# Substitutions in a minibinder against Mediator subunit 21

The target was Mediator of RNA polymerase II transcription subunit 21, from Mesangiospermae.

Target sequence: MSAAFVKAAKQFDALVAALPLSDGCEEAQLKRIAELQAESDVVGQELQKQLEAAEKELKQVQELFNQATDNCLNLKKPE

Starting binder sequence: SNSIAEYYDKQLIKKAKKLVKILKKIIKGLKKLLKLGGDDDDDDEEEEIEELEEEVEEAEELVDLAAEGKVDPPDTAKIVIKLAKKVIRKARN

Structure prediction before any mutation:
């Protein structure tokens, strides 16, 4: 039998590493996409937490700023 | 004495410093999302985020100067407040 045809598994292993291949590339791309999606989800969740923390802190800074500018002589204390 | 004014100034600096730290984390997250989710070469969005990052770093320096008594704390807080609104709006979009 032709050794060239047995090559499909062996020669293809070498070519797969060097050339555009459909089987391994598709599965690797899908795995890559899933990993990127999972990482993006984690980053997005952390970002949402930081946004909520920033909004809370911003309100506090704004309130302190308003109190300070409304009463330059500081007749009021923060509660 | 003006110990009440110093109390407000110290609280403003303390809160502004915390807010800047949070903004830095938000900027870092935005840059990571842009890299991960958008293989779009949206140069405008990347440039806008980099501008915000520079502004946050400048605000951090101002807060540090205010803590040293070299910059007026209310003026620094106003800058940080404005910057925080910009960063939050960007992150929500």
């Amino acid at each position: 039998m032709s050794a060239a045809f047995v090559k499909a598994a062996k020669q293809f292993d070498a070519l797969v590493a060097a050339l555009p291949l459909s089987d391994g590339c598709e599965e690797a791309q899908l795995k890559r996409i899933a990993e990127l999606q999972a990482e993006s989800d984690v980053v997005g969740q952390e970002l949402q937490k930081q946004l909520e923390a920033a909004e809370k802190e911003l309100k506090q800074v704004q309130e302190l700023f308003n109190q300070a500018t409304d009463n330059c002589l500081n007749l009021k204390k923060p509660e | 004495s003006n110990s009440i004014a110093e109390y407000y100034d110290k609280q403003l600096i303390k809160k502004a410093k915390k807010l800047v730290k949070i903004l830095k984390k938000i900027i870092k997250g935005l840059k990571k999302l842009l890299k991960l989710g958008g293989d779009d070469d949206d140069d405008d969005e990347e440039e806008e985020i980099e501008e915000l990052e520079e502004e946050v770093e400048e605000a951090e320096e101002l807060v540090d100067l205010a803590a040293e008594g070299k910059v007026d704390p209310p003026d620094t807080a106003k800058i940080v407040i404005k910057l925080a609104k910009k960063v939050i709006r960007k992150a929500r979009n």

All structures and changes in binding described here were computed predictions, not measurements.

## Ile88Lys

Ile88Lys, in helix 3 of the binder, was predicted to be deleterious. The isoleucine had rested against target Leu51, Ala54 and Glu55, and with lysine in its place the binder could not be positioned reliably. Bringing a charge up to the nonpolar leucine and alanine was probably costly. The starting design remained the parent sequence.

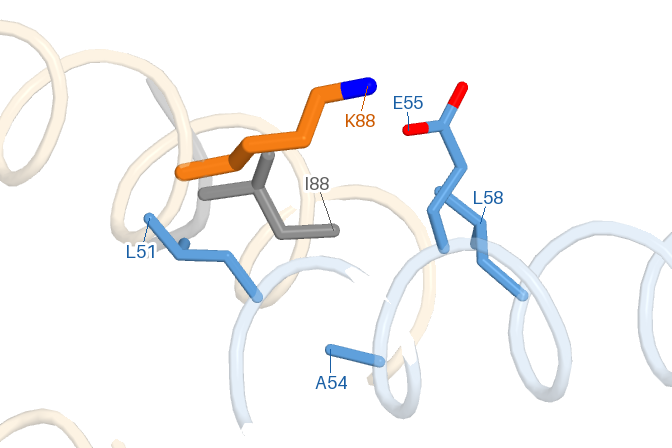
Ile88Lys, with the old side chain in gray, the new one in orange, and target Leu51, Ala54, Glu55 and Leu58 in blue. Each close-up shows one of several predicted models, with close polar atoms joined by dashes; the text counts only contacts that most of the models share.

## Ile4Met, Ala5Gln and Asp72Ser

Combining Ile4Met and Ala5Gln in helix 1 with Asp72Ser in a loop left the modelled interface about as good as before. None of the original residues had a steady contact with the target, which may explain the tolerance. Met4 only grazed target Asn71, and elsewhere binder Pro74 lost its contact with target Phe65. The substitutions were not kept.

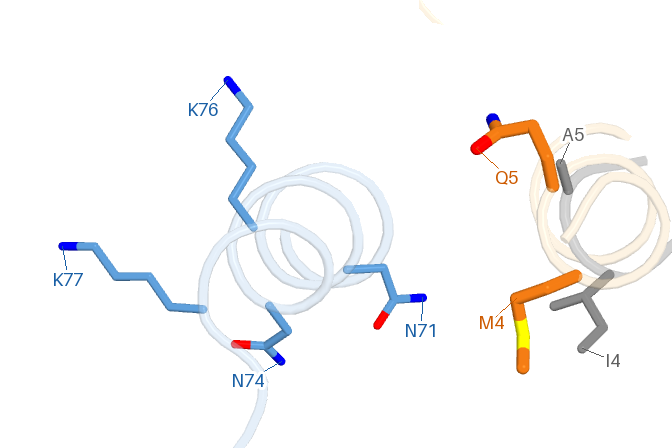
Ile4Met and Ala5Gln, shown with target Asn71, Asn74, Lys76 and Lys77.

## Tyr8Glu, Ala16Gln and Lys85Asp

With Tyr8Glu and Ala16Gln in helix 1 and Lys85Asp in helix 3, the modelled interface deteriorated. Tyr8 had lain against target Leu64 and Gln67, while Ala16 had brushed target Val61, and Lys85 target Leu58 and Gln62. The mutant had no dependable placement and was dropped. Trading an aromatic ring for a carboxylate beside a leucine may have hurt, but the three effects could not be separated.

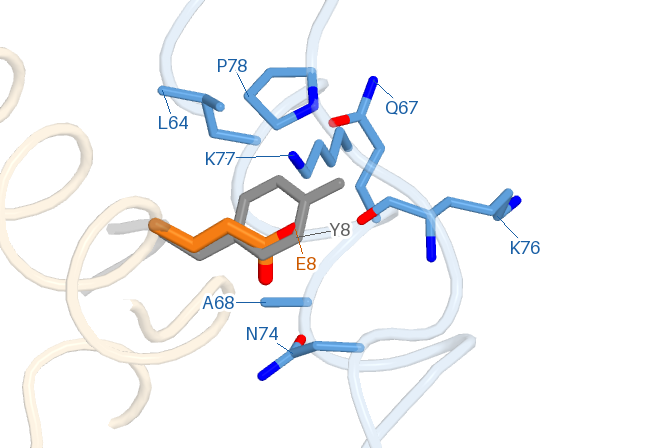
Tyr8Glu, with the mutant overlaid on the earlier pose near target Leu64, Gln67 and Ala68.

## Ile81Lys

The helix 3 substitution Ile81Lys was predicted to be neutral. Isoleucine had contacted target Leu58, Val61, Gln62 and Phe65, whereas lysine stayed against Leu58 and hydrogen bonded to Gln62. New contacts elsewhere may have offset the lost packing, among them binder Ala77 against target Phe65 and a hydrogen bond from binder Tyr8 to target Asn71. The parent sequence was unchanged.

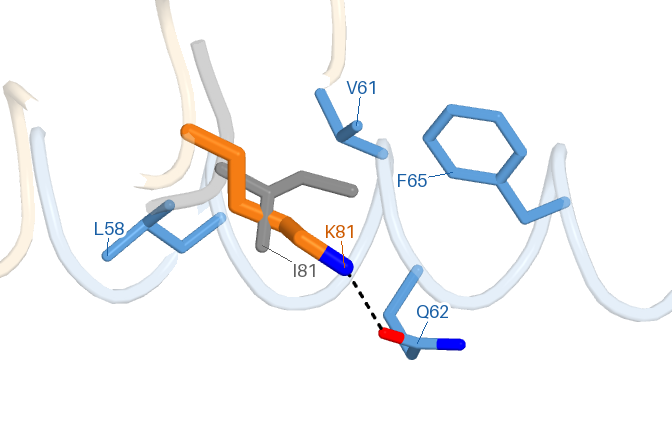
Ile81Lys among target Leu58, Val61, Gln62 and Phe65.

## Leu36Glu

The modelled interface deteriorated with Leu36Glu, in helix 1 of the binder. The leucine had covered target Glu39 and Ser40 at one end of the site, and the mutant yielded no convincing complex. A glutamate there would plausibly repel target Glu39 while offering less nonpolar surface. Leucine was retained.

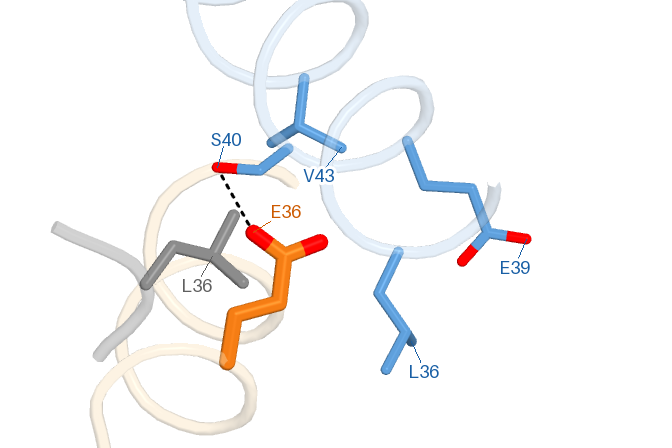
Binder Leu36Glu beside the target's own Leu36, Glu39, Ser40 and Val43.

## Ile81Tyr

Ile81Tyr, in helix 3, made no clear difference to predicted binding and was not adopted. Of the isoleucine's partners, tyrosine kept target Leu58 and Val61 but gave up Gln62 and Phe65. Binder Pro74 and Ile88 also lost contacts, while binder Tyr8 and Lys15 gained some, so the shifts may have roughly cancelled.

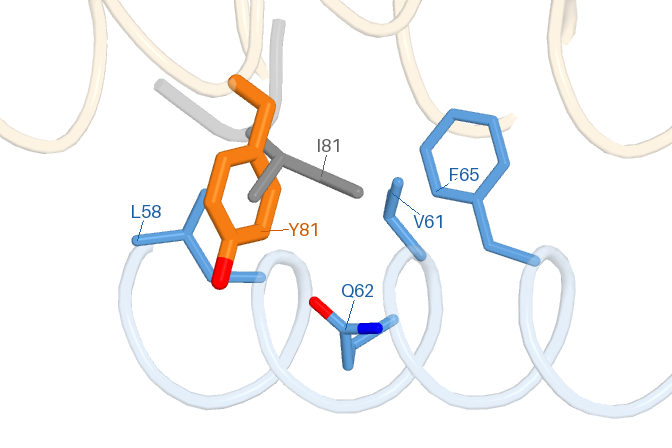
Ile81Tyr, shown with target Leu58, Val61, Gln62 and Phe65.

## Pro74Ser

Early in helix 3, Pro74Ser was predicted to be neutral. Proline had sat against target Phe65, and the small, polar serine only skimmed that ring and target Ala68. The proline contact therefore seemed to contribute little. The parent sequence stayed as it was.

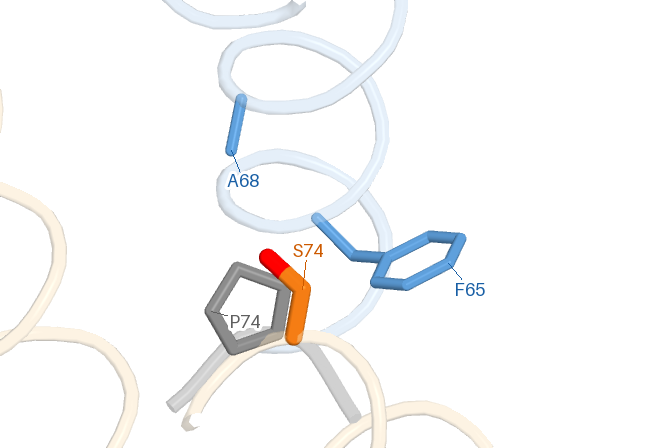
Pro74Ser near target Phe65 and Ala68.

## Pro74Ile

At the same position, Pro74Ile improved the modelled interface. Like proline, isoleucine lay against target Phe65, and binder Leu12 gained a contact with target Val61. A branched hydrocarbon may have fitted the aromatic ring better than proline or serine did, or allowed the helices to settle a little differently. This mutant became the parent sequence.

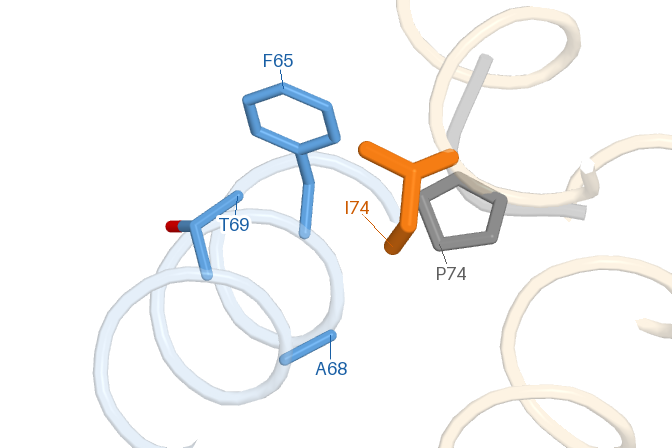
Pro74Ile near target Phe65, Ala68 and Thr69.

## Tyr8Arg, Ala16Arg and Leu33Lys

Together, the helix 1 substitutions Tyr8Arg, Ala16Arg and Leu33Lys were predicted to be strongly deleterious. In the parent sequence, Tyr8 had met target Gln67, Ala68 and Asn71, Ala16 had just reached target Val61, and Leu33 had leaned on target Val43. No reliable binding arrangement emerged for the mutant, which was discarded. Three added positive charges along a largely nonpolar face were a likely cause, although no single one could be blamed.

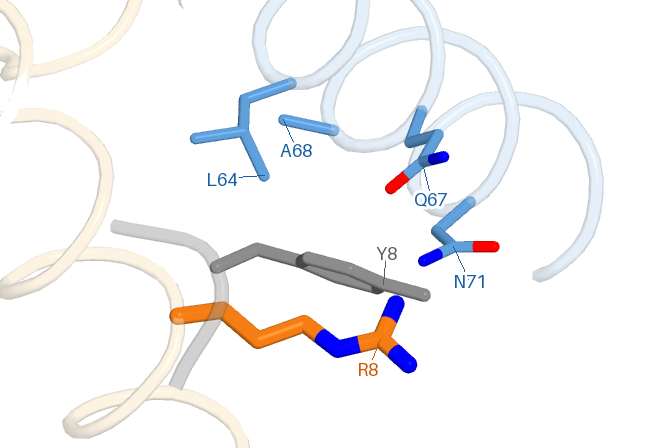
Tyr8Arg, with the mutant superimposed on the earlier pose beside target Leu64, Gln67, Ala68 and Asn71.

## Leu33Gln

Leu33Gln, in helix 1, was predicted to be beneficial. Leucine had pressed against target Val43, whereas glutamine made only glancing contact with target Val43, Gly44 and Leu47. These contacts did not explain the gain, though an uncharged polar group may suit the margin of the site. Gln33 joined Ile74 in the parent sequence.

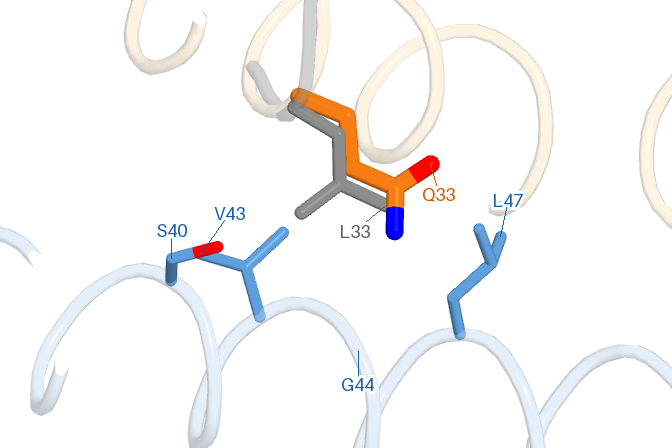
Leu33Gln alongside target Ser40, Val43, Gly44 and Leu47.

## Ile81Arg

With Ile81Arg in helix 3, the modelled interface deteriorated sharply. Arginine kept the isoleucine's contacts with target Leu58, Gln62 and Phe65 but lost Val61. Binder Lys15 shifted from target Leu64 to Val61, and binder Tyr8 gained contacts with target Leu64 and Asn71. Neither charge nor the lost valine contact was a sufficient explanation, because lysine had shared both and been tolerated in an earlier parent sequence. The broad guanidinium group may have been harder to accommodate. Ile81 was kept.

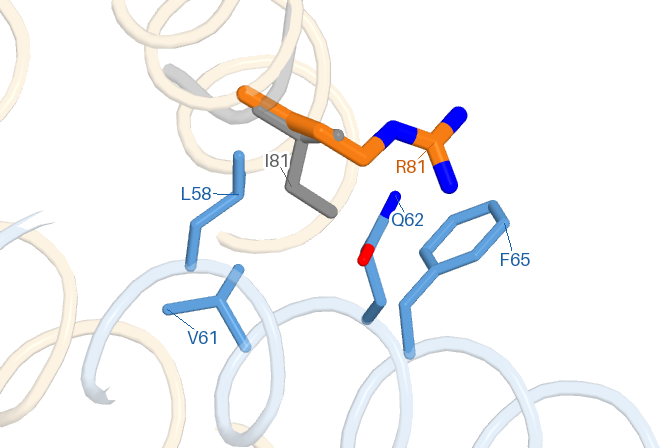
Ile81Arg among target Leu58, Val61, Gln62 and Phe65.

## Lys78Ile

The prediction for Lys78Ile, in helix 3, was neutral. Both side chains rested on target Phe65, and binder Ile74 picked up a contact with target Thr69. The hydrocarbon stem of lysine apparently served the ring about as well as isoleucine did. The substitution was not carried forward.

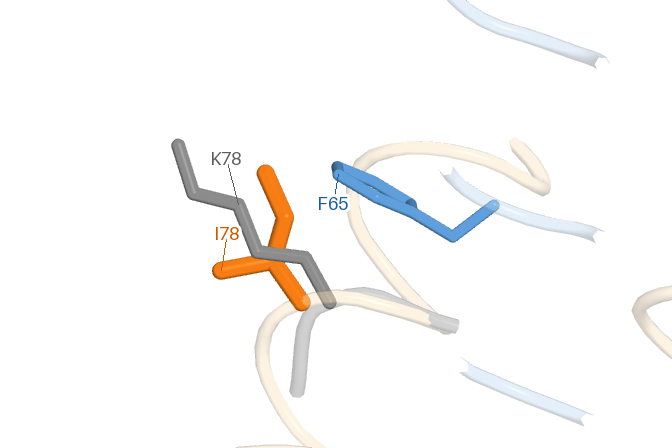
Lys78Ile beside target Phe65.

## Gly29Tyr, Gln33Phe and Ile88Lys

A mutant carrying Gly29Tyr and Gln33Phe in helix 1 and Ile88Lys in helix 3 had a far poorer modelled interface. Where glycine had scarcely reached the target, Tyr29 spread across target Val43, Glu46, Leu47 and Gln50, and Phe33 made firmer contact with Val43 than glutamine had. Lys88 kept target Leu51, lost Ala54 and formed a salt bridge with Glu55.

Ile88Lys had been deleterious alone and probably contributed, but the share of the two aromatic residues was unknown. Added contacts did not ensure a better prediction, and the parent sequence was retained.

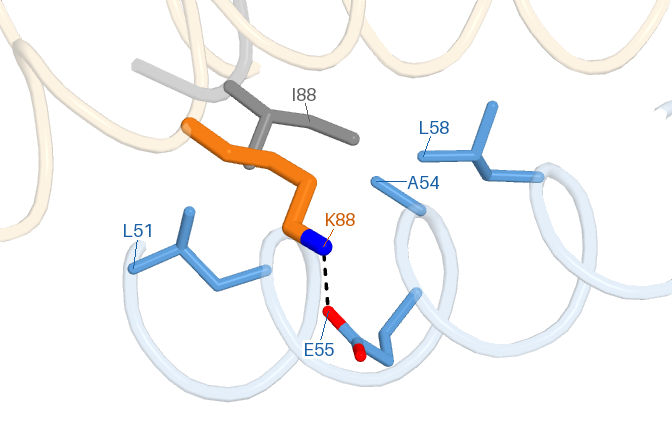
Ile88Lys, shown with target Leu51, Ala54, Glu55 and Leu58.

## Asn2Met, Tyr8Leu and Gly29Leu

When Asn2Met in the N-terminal loop was combined with Tyr8Leu and Gly29Leu in helix 1, the modelled interface improved. Tyr8 had only brushed target Gln67 in this parent sequence, whereas Leu8 nestled against target Gln67, Ala68 and Asn71. Gly29 had made faint contact with target Val43 and Leu47, and Leu29 now engaged target Glu46, Leu47 and Gln50. Position 2 had no steady contact before or after.

The leucines were the likelier contributors, since both added packing and leucine favors a helix more than glycine does, but neither was tested alone. All three substitutions entered the parent sequence.

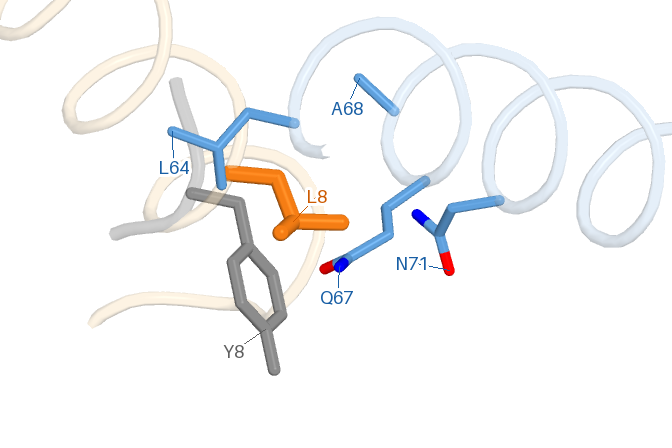
Tyr8Leu near target Leu64, Gln67, Ala68 and Asn71.

## Lys25Leu

Lys25Leu, in helix 1, left the modelled interface essentially unchanged. Leucine lay against target Gln50 just as lysine had, suggesting that this contact did not depend on a positive charge. The parent sequence kept Lys25.

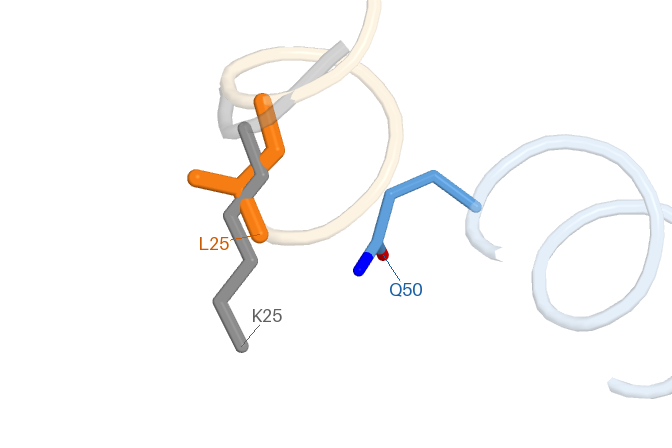
Lys25Leu beside target Gln50.

## Ile22Ser

In the middle of helix 1, Ile22Ser was predicted to be neutral. Isoleucine had covered target Gln50, Ala53 and Ala54, while serine kept Ala54 and hydrogen bonded to target Glu57. Binder Lys15 and Lys18 both lost their salt bridges to that glutamate. The new hydrogen bond may have compensated, or the lost contacts may have mattered little. The mutant was set aside.

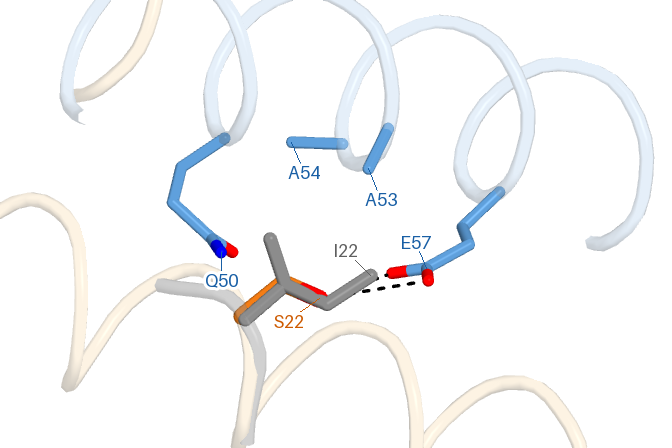
Ile22Ser alongside target Gln50, Ala53, Ala54 and Glu57.

## Lys15Asn

Lys15Asn, in helix 1, caused a large deterioration in the modelled interface. Lysine had formed a salt bridge with target Glu57, hydrogen bonded to target Gln60 and lain along target Leu64. The mutant bound in a different modelled pose, with Asn15 against target Leu47 and hydrogen bonded to target Gln48. Short, uncharged asparagine probably could not span the original partners, which may have helped set the binder's position along the target helix. Lys15 was retained.

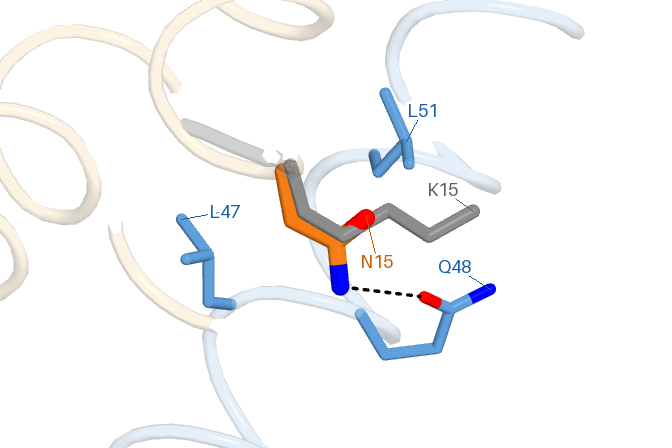
Lys15Asn, with the old binder overlaid on the new pose near target Leu47, Gln48 and Leu51.

## Ile81Gln

Ile81Gln, in helix 3, was predicted to be neither beneficial nor deleterious. Glutamine touched target Leu58, Val61, Gln62 and Phe65 as isoleucine had, which probably accounted for the tolerance. Elsewhere, binder Ile74 gained target Thr69 and binder Leu19 lost target Val61. The substitution was not adopted.

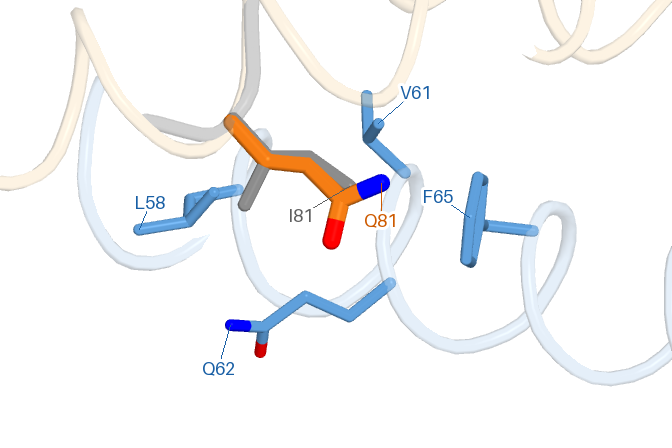
Ile81Gln among target Leu58, Val61, Gln62 and Phe65.

## Final design: Asn2Met, Tyr8Leu, Gly29Leu, Leu33Gln and Pro74Ile

The best design carried these five substitutions. Its interface was modelled with confidence and was predicted to be far better than that of the starting design.

Final binder sequence: SMSIAEYLDKQLIKKAKKLVKILKKIIKLLKKQLKLGGDDDDDDEEEEIEELEEEVEEAEELVDLAAEGKVDPIDTAKIVIKLAKKVIRKARN

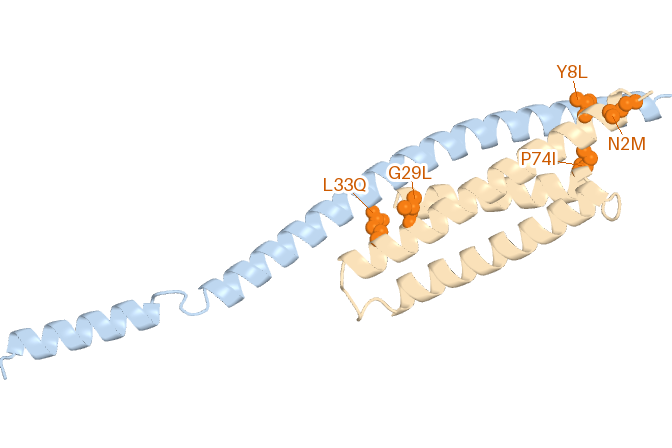
The whole final complex, with the target in pale blue, the binder in pale orange and the side chains that differ from the start as orange spheres.

## What the predictions favored

The predictions favored a mostly aliphatic face on binder helices 1 and 3, laid along the target's helical stripe of Val43, Leu47, Leu51, Ala54, Leu58, Val61, Leu64 and Phe65. Binder Leu12, Leu19, Ile26, Ala84 and Ala91 lined this face, and binder Arg92 paired with target Glu55, although none of these was varied.

Single substitutions supported a long, positively charged lysine at binder position 15, facing target Glu57, Gln60 and Leu64, and nonpolar residues at binder positions 36 and 88. They also favored isoleucine at 74, against target Phe65, and glutamine over leucine at the marginal position 33. Leucines at 8 and 29 were favored as part of a group that included Met2. Binder positions 22, 25 and 78 each tolerated the one alternative tried, and position 81 accepted lysine, tyrosine or glutamine without gain.

The substitutions to avoid, according to the predictions, were asparagine at 15, glutamate at 36, arginine at 81 and lysine at 88, along with combinations that put several new charges on the binding face.